A binder for this site on RutB, the ureidoacrylate amidohydrolase of Escherichia coli O6:H1, has to grip a helical surface made largely of small side chains. Threonines and alanines offer only modest patches of hydrocarbon, and the hydroxyls, amides and charges among them need new partners if they are to give up their water.

The target sequence is: MPRPSPCADSGGGMMTTLTARPEAITFDPQQTALIVVDMQNAYATPGGYLDLAGFDVSTTRPVIANIQTAVTAARTAGMLIIWFQNGWDEQYVEAGGPGSPNFHKSNALKTMRNQPQLQGKLLAKGSWDYQLVDELVPQPGDIVLPKPRYSGFFNTPLDSILRSRGIRHLVFTGIATNVCVESTLRDGFFLEYFGVVLEDATHQAGPEFAQKAALFNIETFFGWVSDVETFCDALSSTSFARIA

The starting design is a 65-residue minibinder: GRIFGMTAEELDDEMQRFNAADPEEKRRLAREMLRHMAENRELVNSPADRALGRFLRNRLIDAIQ

Backbone model:
């Protein structure tokens, strides 16, 4: 029976132990993806959908810097980077009509119905509103996925991509904590993924209590909560675990 | 923001070049990047960015040895 190469290469059994709530979680960066959820002009930039709808997007700008830091650390450590963009085709076929709950619940669709000058302009593929913020640029080897609803697992190839690469751990960043981030993390939990959110690399939709409630649910039921400084420090301490 | 006087994209590009390089090129890139980081130390002021700096520095130092 051939022995596996004992190889002195640094690739075998690299494990990162991340301090988190409710407890530390251990992962192999090469079997982990960092997910950047919906960092689009629509949600984060003056002139985008949320700004036009009267929401203050200035509190989201510092999150961009934290995501940049996390992405650089994650990619350097060998993690797959996945970028999501929420939105629909130019004719909004993907958004659904009156028979879809999304037609009635989506604030973007409601905003366009209430403000005719915005028709066709919010979260439409090809629009500036749909584009990722200028500061966050996908690199070769990253995966960019559109998603037509809140969860990144719903009607996307996310699950197939992750399974085909042996990925079982997911590190979440992006917006909104209590909507697209939480729903994706919760779907991942049901699909047997270990989900971690970097809380200072997220921002809620709505009041501050929505952030706390989402993080409570994740910490208590669906995953783990950490932060970008702790994440980078854990990667600094990554050690080999030799397999006998 | 800037980390060591670099945009996030510039830093990302440098680390991707480092990761893809063969061992001799890794040493060259590591020495160049460590020098740059030392010369721009005062431009790293958030706890997360300082932690990123520690991580990157450790990776670069390992390549020189």
């Amino acid at each position: 029976m051939p022995r596996p190469s004992p190889c002195a290469d640094s690739g075998g059994g690299m494990m990162t132990t991340l301090t988190a709530r409710p407890e530390a979680i251990t992962f192999d960066p090469q079997q982990t993806a960092l997910i950047v959820v919906d960092m689009q002009n629509a949600y984060a930039t003056p002139g985008g959908y949320l700004d036009l709808a009267g929401f203050d997007v200035s509190t989201t700008r510092p999150v961009i810097a934290n995501i940049q830091t996390a992405v650089t650390a994650a990619r350097t450590a060998g993690m797959l980077i996945i970028w999501f963009q929420n939105g629909w085709d130019e004719q909004y076929v993907e958004a659904g009509g009156p028979g879809s709950p999304n037609f009635h619940k989506s604030n973007a669709l409601k905003t366009m119905r209430n403000q005719p000058q915005l028709q066709g302009k919010l979260l439409a593929k090809g629009s500036w509103d749909y584009q990722l913020v200028d500061e966050l640029v996908p690199q070769p080897g990253d995966i960019v996925l559109p998603k037509p609803r809140y969860s990144g697992f719903f009607n996307t190839p996310l699950d197939s991509i992750l399974r085909s690469r042996g990925i079982r751990h997911l590190v979440f960043t992006g917006i909104a904590t209590n909507v697209c981030v939480e729903s994706t993390l919760r779907d991942g939990f049901f699909l047997e993924y270990f989900g971690v959110v970097l809380e200072d690399a997220t921002h809620q939709a709505g009041p501050e209590f929505a952030q706390k409630a989402a993080l409570f649910n994740i910490e208590t039921f669906f995953g783990w909560v950490s932060d970008v400084e702790t994440f980078c420090d854990a990667l600094s301490s990554t050690s080999f675990a030799r397999i006998a | 923001g800037r980390i060591f006087g670099m945009t996030a994209e510039e830093l990302d590009d440098e680390m991707q070049r480092f990761n893809a390089a063969d061992p001799e090129e890794k040493r060259r890139l590591a020495r160049e990047m460590l020098r740059h980081m030392a010369e721009n130390r005062e431009l790293v002021n958030s706890p997360a960015d300082r932690a990123l700096g520690r991580f990157l520095r450790n990776r670069l130092i390992d390549a020189i040895q």

The structures and outcomes here are all predictions from models, and none has been checked by experiment. Each round mutates the parent, meaning the best design so far.

At the start, the binder's first helix lies along target Gln68, Thr72, Arg75 and Gln139. Its third helix spans two helical stretches of the target, Thr69 to Ala77 and Val228 to Ser236.

Round 1 puts glutamate in place of Asp12 and serine in place of Phe55. Asp12, on the first helix, forms a salt bridge with target Arg75. Phe55, on the third, lies against target Ala73, Thr76, Ala77, Leu235 and Ser236, with a backbone hydrogen bond to that serine. The pair is predicted to weaken binding greatly, and no reliable complex emerges. Glutamate keeps the charge but lengthens the reach, while serine gives up a broad nonpolar surface, so either could be costly.

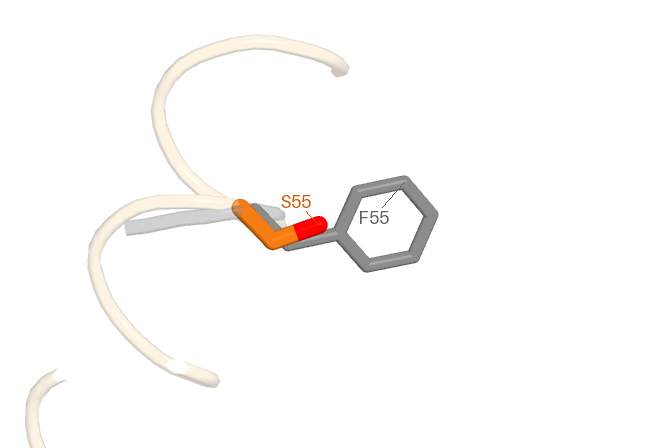
Serine (orange) in place of Phe55 (gray), with the parent superposed; target residues, blue in the close-ups, are too distant to appear here. Throughout, dashed lines are the polar contacts of just the one model drawn; the description keeps to bonds found in a majority of the models.

Round 2 tries tyrosine in place of Leu11, glutamine in place of Pro47 and valine in place of Phe55. The leucine rests on target Thr72, the proline on target Glu229, and the phenylalanine bridges both helical stretches. The calculation strongly disfavors the set and cannot place the binder with confidence. Valine is probably too short to stand in for the ring, though three contacts change at once.

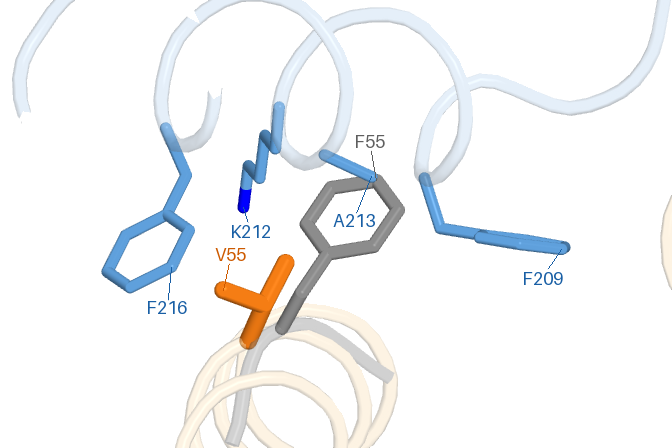
Valine in place of Phe55, parent superposed, with target Phe209, Lys212, Ala213 and Phe216.

Round 3 has leucine in place of Asp12, the partner of target Arg75, and phenylalanine in place of Leu52, which sits on the third helix against target Thr69, Thr72 and Ala73. Binding is predicted to weaken sharply, with no dependable pose. Leucine cannot form a salt bridge, and an aromatic ring may be too bulky so close to the target helix.

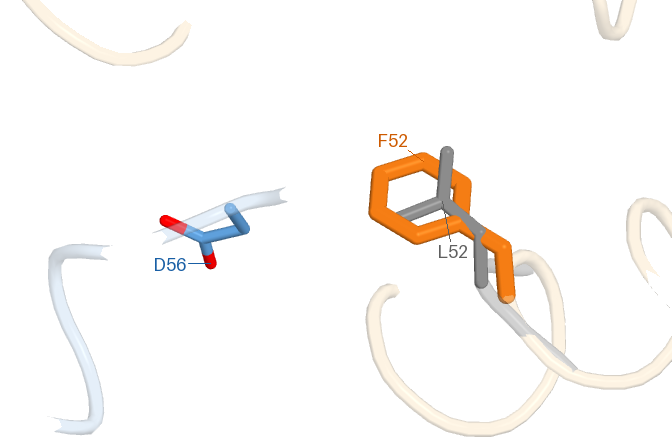
Phenylalanine in place of Leu52, parent superposed, with target Asp56.

Round 4 repeats those two mutations and adds glutamine in place of Asn58, a third-helix residue that only grazes target Ser236. This too is heavily disfavored by the calculation. The placement remains uncertain, and a longer amide evidently cannot compensate for the other changes.

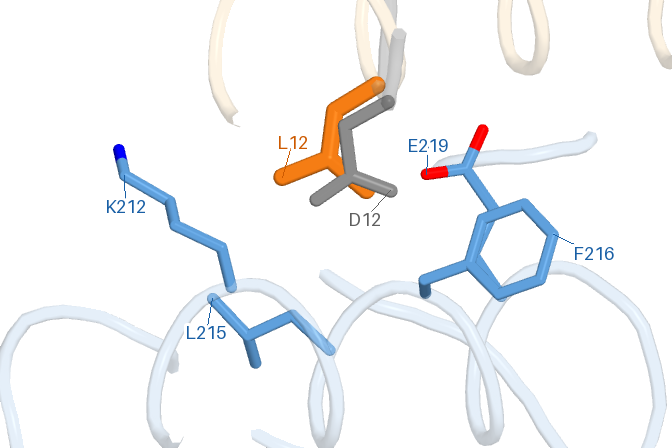
Leucine in place of Asp12, parent superposed, with target Lys212, Leu215, Phe216 and Glu219.

In round 5 the mutation is phenylalanine in place of Arg59, which reaches from the third helix to hydrogen-bond with the backbone of target Thr76. It is predicted to strengthen binding, and this design becomes the parent. The ring now lies against Thr76, while binder Ala48 loses its contact with target Glu229. I infer that the hydrogen bond is dispensable and that covering the threonine with hydrocarbon serves better.

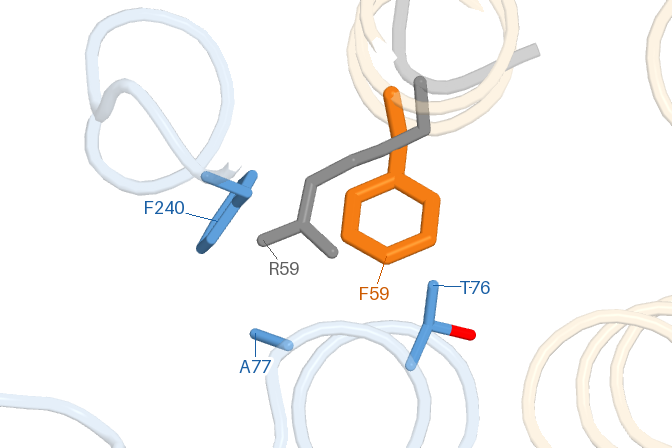
Phenylalanine in place of Arg59, with target Thr76, Ala77 and Phe240.

Round 6 puts leucine in place of both Met6 and Asp12. Met6 is a loop residue with no steady partner on the target, whereas Asp12 now touches target Thr72 as well as pairing with Arg75. The calculation disfavors the result by a wide margin and gives no trustworthy pose. Leaving the arginine without its counter-charge is a plausible cause, although the methionine could matter to the binder's own fold.

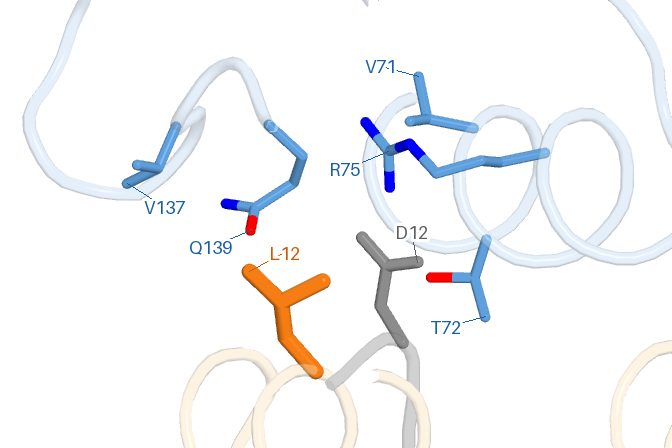
Leucine in place of Asp12, with target Val71, Thr72, Arg75, Val137 and Gln139.

Round 7 combines threonine in place of the salt-bridging Asp12 with phenylalanine in place of Ala48, which meets target Val228 from early in the third helix. A large weakening of binding is predicted, and the new contacts cannot be read reliably. Threonine is polar but uncharged, and a ring may not fit where a methyl group did.

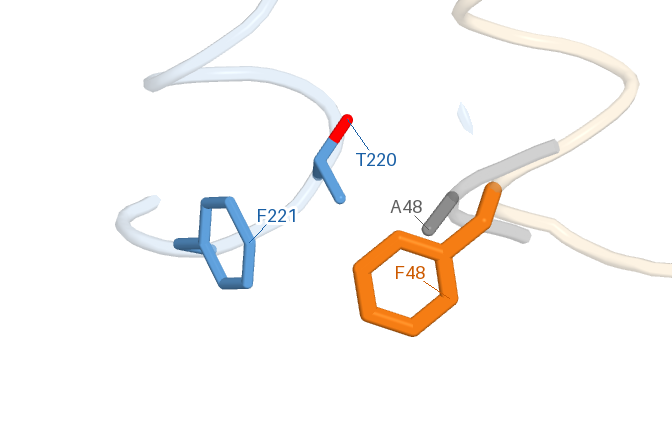
Phenylalanine in place of Ala48, parent superposed, with target Thr220 and Phe221.

Round 8 places alanine in place of Gln16 and of Asp62. Gln16, on the first helix, lies against target Arg75 and Gln139; Asp62, on the third, has no lasting contact. The pair is disfavored by the calculation. Ala16 only brushes target Gln139, and Ala62 skims target Phe240 and Arg242. Binder Leu11 gains contact with target Thr72, and binder Asp12 trades packing on that threonine for a hydrogen bond while also reaching Gln139. However, binder Asn19 loses its hydrogen bond to the target's Thr76 backbone, and binder Pro47 leaves target Glu229. Trimming the glutamine may let the interface settle less snugly, but neither mutation is tested alone.

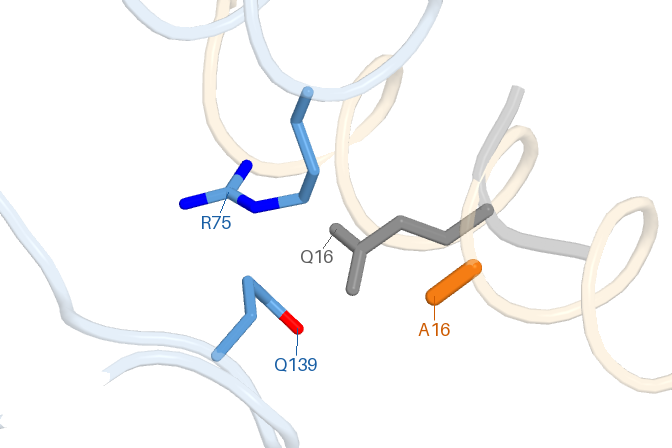
Alanine in place of Gln16, with target Arg75 and Gln139.

Round 9 introduces lysine in place of Asn58, at the fringe of target Ser236, and lysine in place of Phe59, which covers target Thr76. Binding is predicted to strengthen slightly, and both are carried forward. Lys58 settles against Ser236, Lys59 keeps the Thr76 contact, and binder Ala48 regains target Glu229. Lysine's methylene chain can probably supply the packing at position 59, so a ring seems unnecessary, though the small gain belongs to the pair.

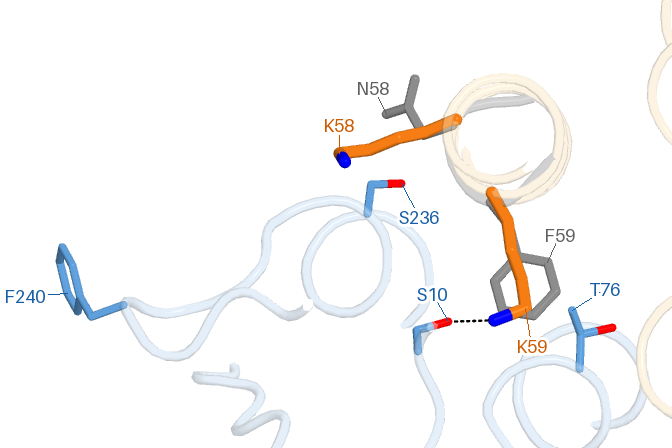
Lysines in place of Asn58 and Phe59, with target Ser10, Thr76, Ser236 and Phe240.

Round 10 applies leucine in place of Asp12 and phenylalanine in place of Leu52 to this new parent. The aspartate still engages target Thr72 and Arg75, and the leucine target Thr69, Thr72 and Ala73. Once more the calculation strongly disfavors the combination. No convincing complex forms, presumably for the same reasons of charge and size.

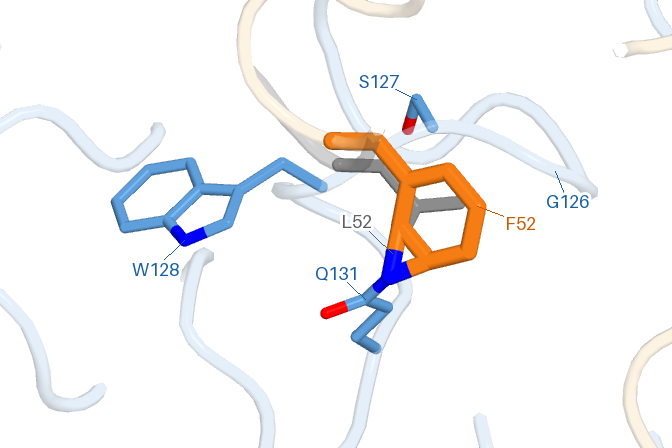
Phenylalanine in place of Leu52, parent superposed, with target Gly126, Ser127, Trp128 and Gln131.

Round 11 uses serine in place of Leu52 and tyrosine in place of Phe55, neighbors a helical turn apart that share target Ala73. Together they are predicted to weaken binding severely, leaving the pose unresolved. Serine removes hydrocarbon, and both residues bring a hydroxyl to a patch where it may be buried without a partner.

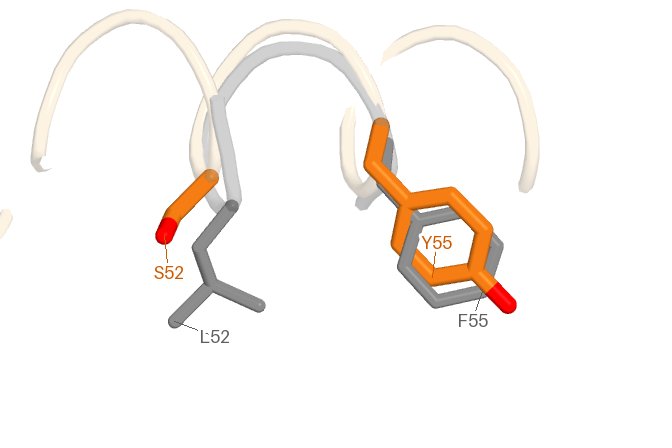
Serine in place of Leu52 and tyrosine in place of Phe55, parent superposed, with no target residue near enough to draw.

Round 12 tests lysine in place of Asn45, a loop residue with no regular contact with the target. Predicted binding is essentially unchanged, and the parent stays. The lysine finds no partner either, which probably explains the indifference.

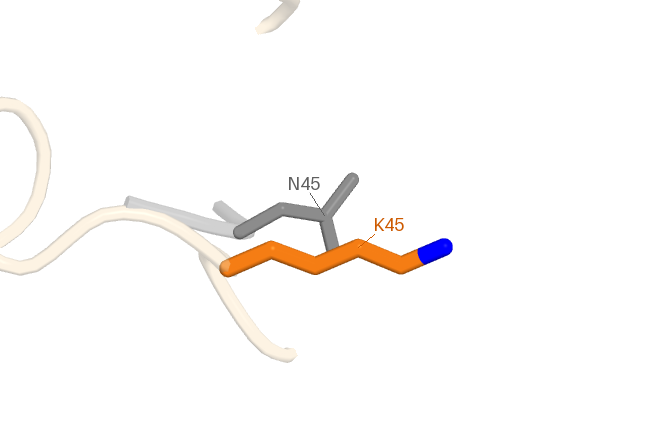
Lysine in place of Asn45, with no target residue near enough to draw.

Round 13 brings together leucine in place of Asp12, phenylalanine in place of Leu52 and leucine in place of Lys59. On the target, the old residues engage Arg75 and Thr72, the patch around Ala73, and Thr76, respectively. The trio is strongly disfavored by the calculation and has no secure pose. Because the first two mutations fare badly without the third, this says little about leucine at position 59.

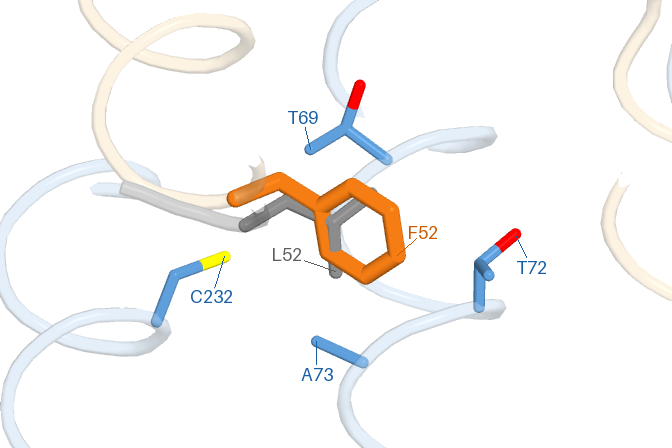
Phenylalanine in place of Leu52, with target Thr69, Thr72, Ala73 and Cys232.

Round 14 alters the second helix, with isoleucine in place of Glu39 and glutamine in place of Arg41, neither of which steadily touches the target. Binding is predicted to weaken greatly. The binder adopts a different pose, in which Ile39 lies against target Gln117 and both new residues make backbone hydrogen bonds with target Lys121. Gln41 also meets target Ser127 and hydrogen-bonds to the backbone of target Trp128. The parent's contacts do not explain this shift; perhaps the two charges help organize the binder itself.

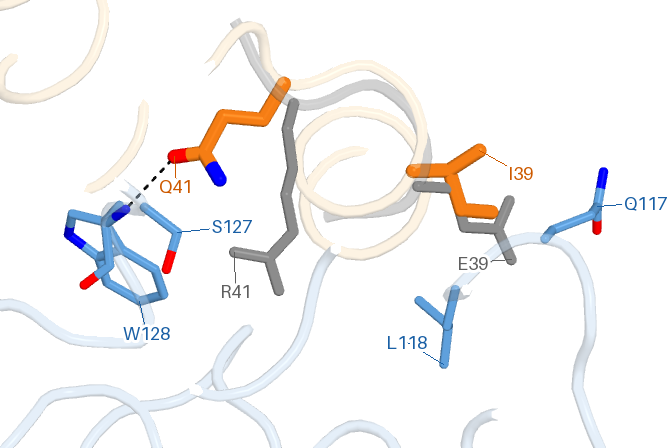
Isoleucine in place of Glu39 and glutamine in place of Arg41, parent superposed, with target Gln117, Leu118, Ser127 and Trp128.

Round 15 puts arginine in place of Gly1 at the amino terminus, histidine in place of Ala38 on the second helix, and lysine in place of Asn45 in the loop. None of the old residues has a stable target contact. The calculation favors the set, and all three pass into the parent. Arg1 lies against target Ala65 and hydrogen-bonds to its backbone and to target Thr69, while His38 and Lys45 remain unengaged. Binder Met15 loses contact with target Thr76, as does binder Ala48 with target Glu229. Arginine's reach and hydrogen-bond donors offer a plausible explanation, and Lys45 alone was neutral, but the effects of Arg1 and His38 are not separated.

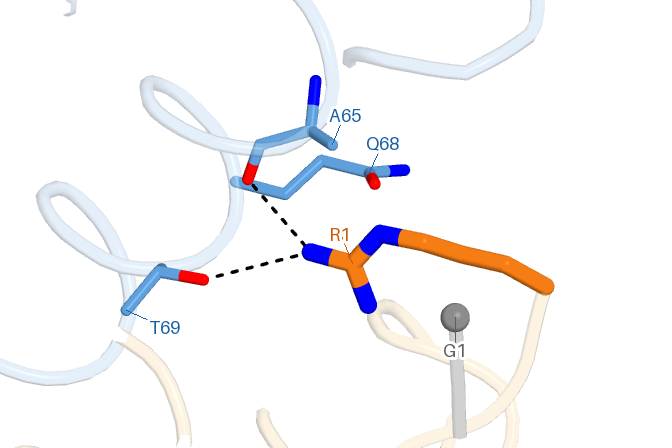
Arginine in place of Gly1, with target Ala65, Gln68 and Thr69.

Round 16 tries valine in place of Arg1, tyrosine in place of Glu9 and valine in place of Leu52. Arg1 holds target Ala65 and Thr69, Glu9 on the first helix rests on target Val137, and Leu52 covers target Thr69, Thr72 and Ala73. The mutations are predicted to weaken binding sharply, and no reliable pose results. Valine's side chain cannot donate hydrogen bonds, and it is shorter than leucine and less suited to a helix; these losses, or the tyrosine's bulk, could contribute.

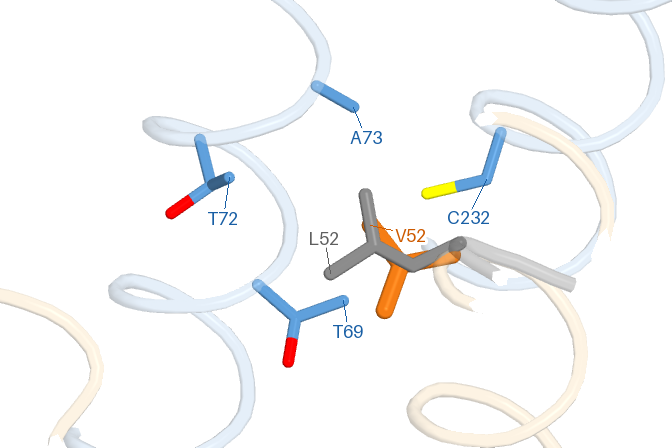
Valine in place of Leu52, with target Thr69, Thr72, Ala73 and Cys232.

The best design is therefore that of round 15, carrying Arg1, His38, Lys45, Lys58 and Lys59. The calculation strongly favors it over the start and models its interface with confidence.

Its sequence is: RRIFGMTAEELDDEMQRFNAADPEEKRRLAREMLRHMHENRELVKSPADRALGRFLRKKLIDAIQ

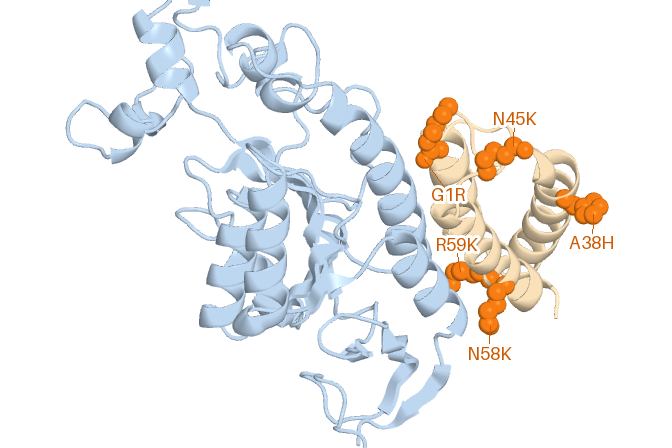
The final complex, with the target pale blue, the binder pale orange and side chains that differ from the start as orange spheres.

For this target, the predictions favor a nonpolar center on the binder's third helix, with leucine at 52 over target Thr69, Thr72 and Ala73, and phenylalanine at 55 bridging toward target Leu235. On the first helix they favor aspartate at 12, paired with target Arg75, and glutamine at 16 against Arg75 and Gln139. These preferences are inferred from combined mutations, since none of the four positions changes alone. Binder Asn19, Asp49 and Arg54 add polar links to target Thr76, Thr69 and Asp233, respectively, but are never varied.

Around that center, the favored designs use long side chains: phenylalanine or lysine at 59 against target Thr76 and, less certainly, lysine at 58 against target Ser236 and arginine at 1 reaching target Ala65 and Thr69. The predictions argue against replacing Asp12, trimming Gln16, or changing size or polarity at 52 and 55. They also suggest caution with binder Glu39 and Arg41, whose joint replacement is costly even though neither steadily touches the target.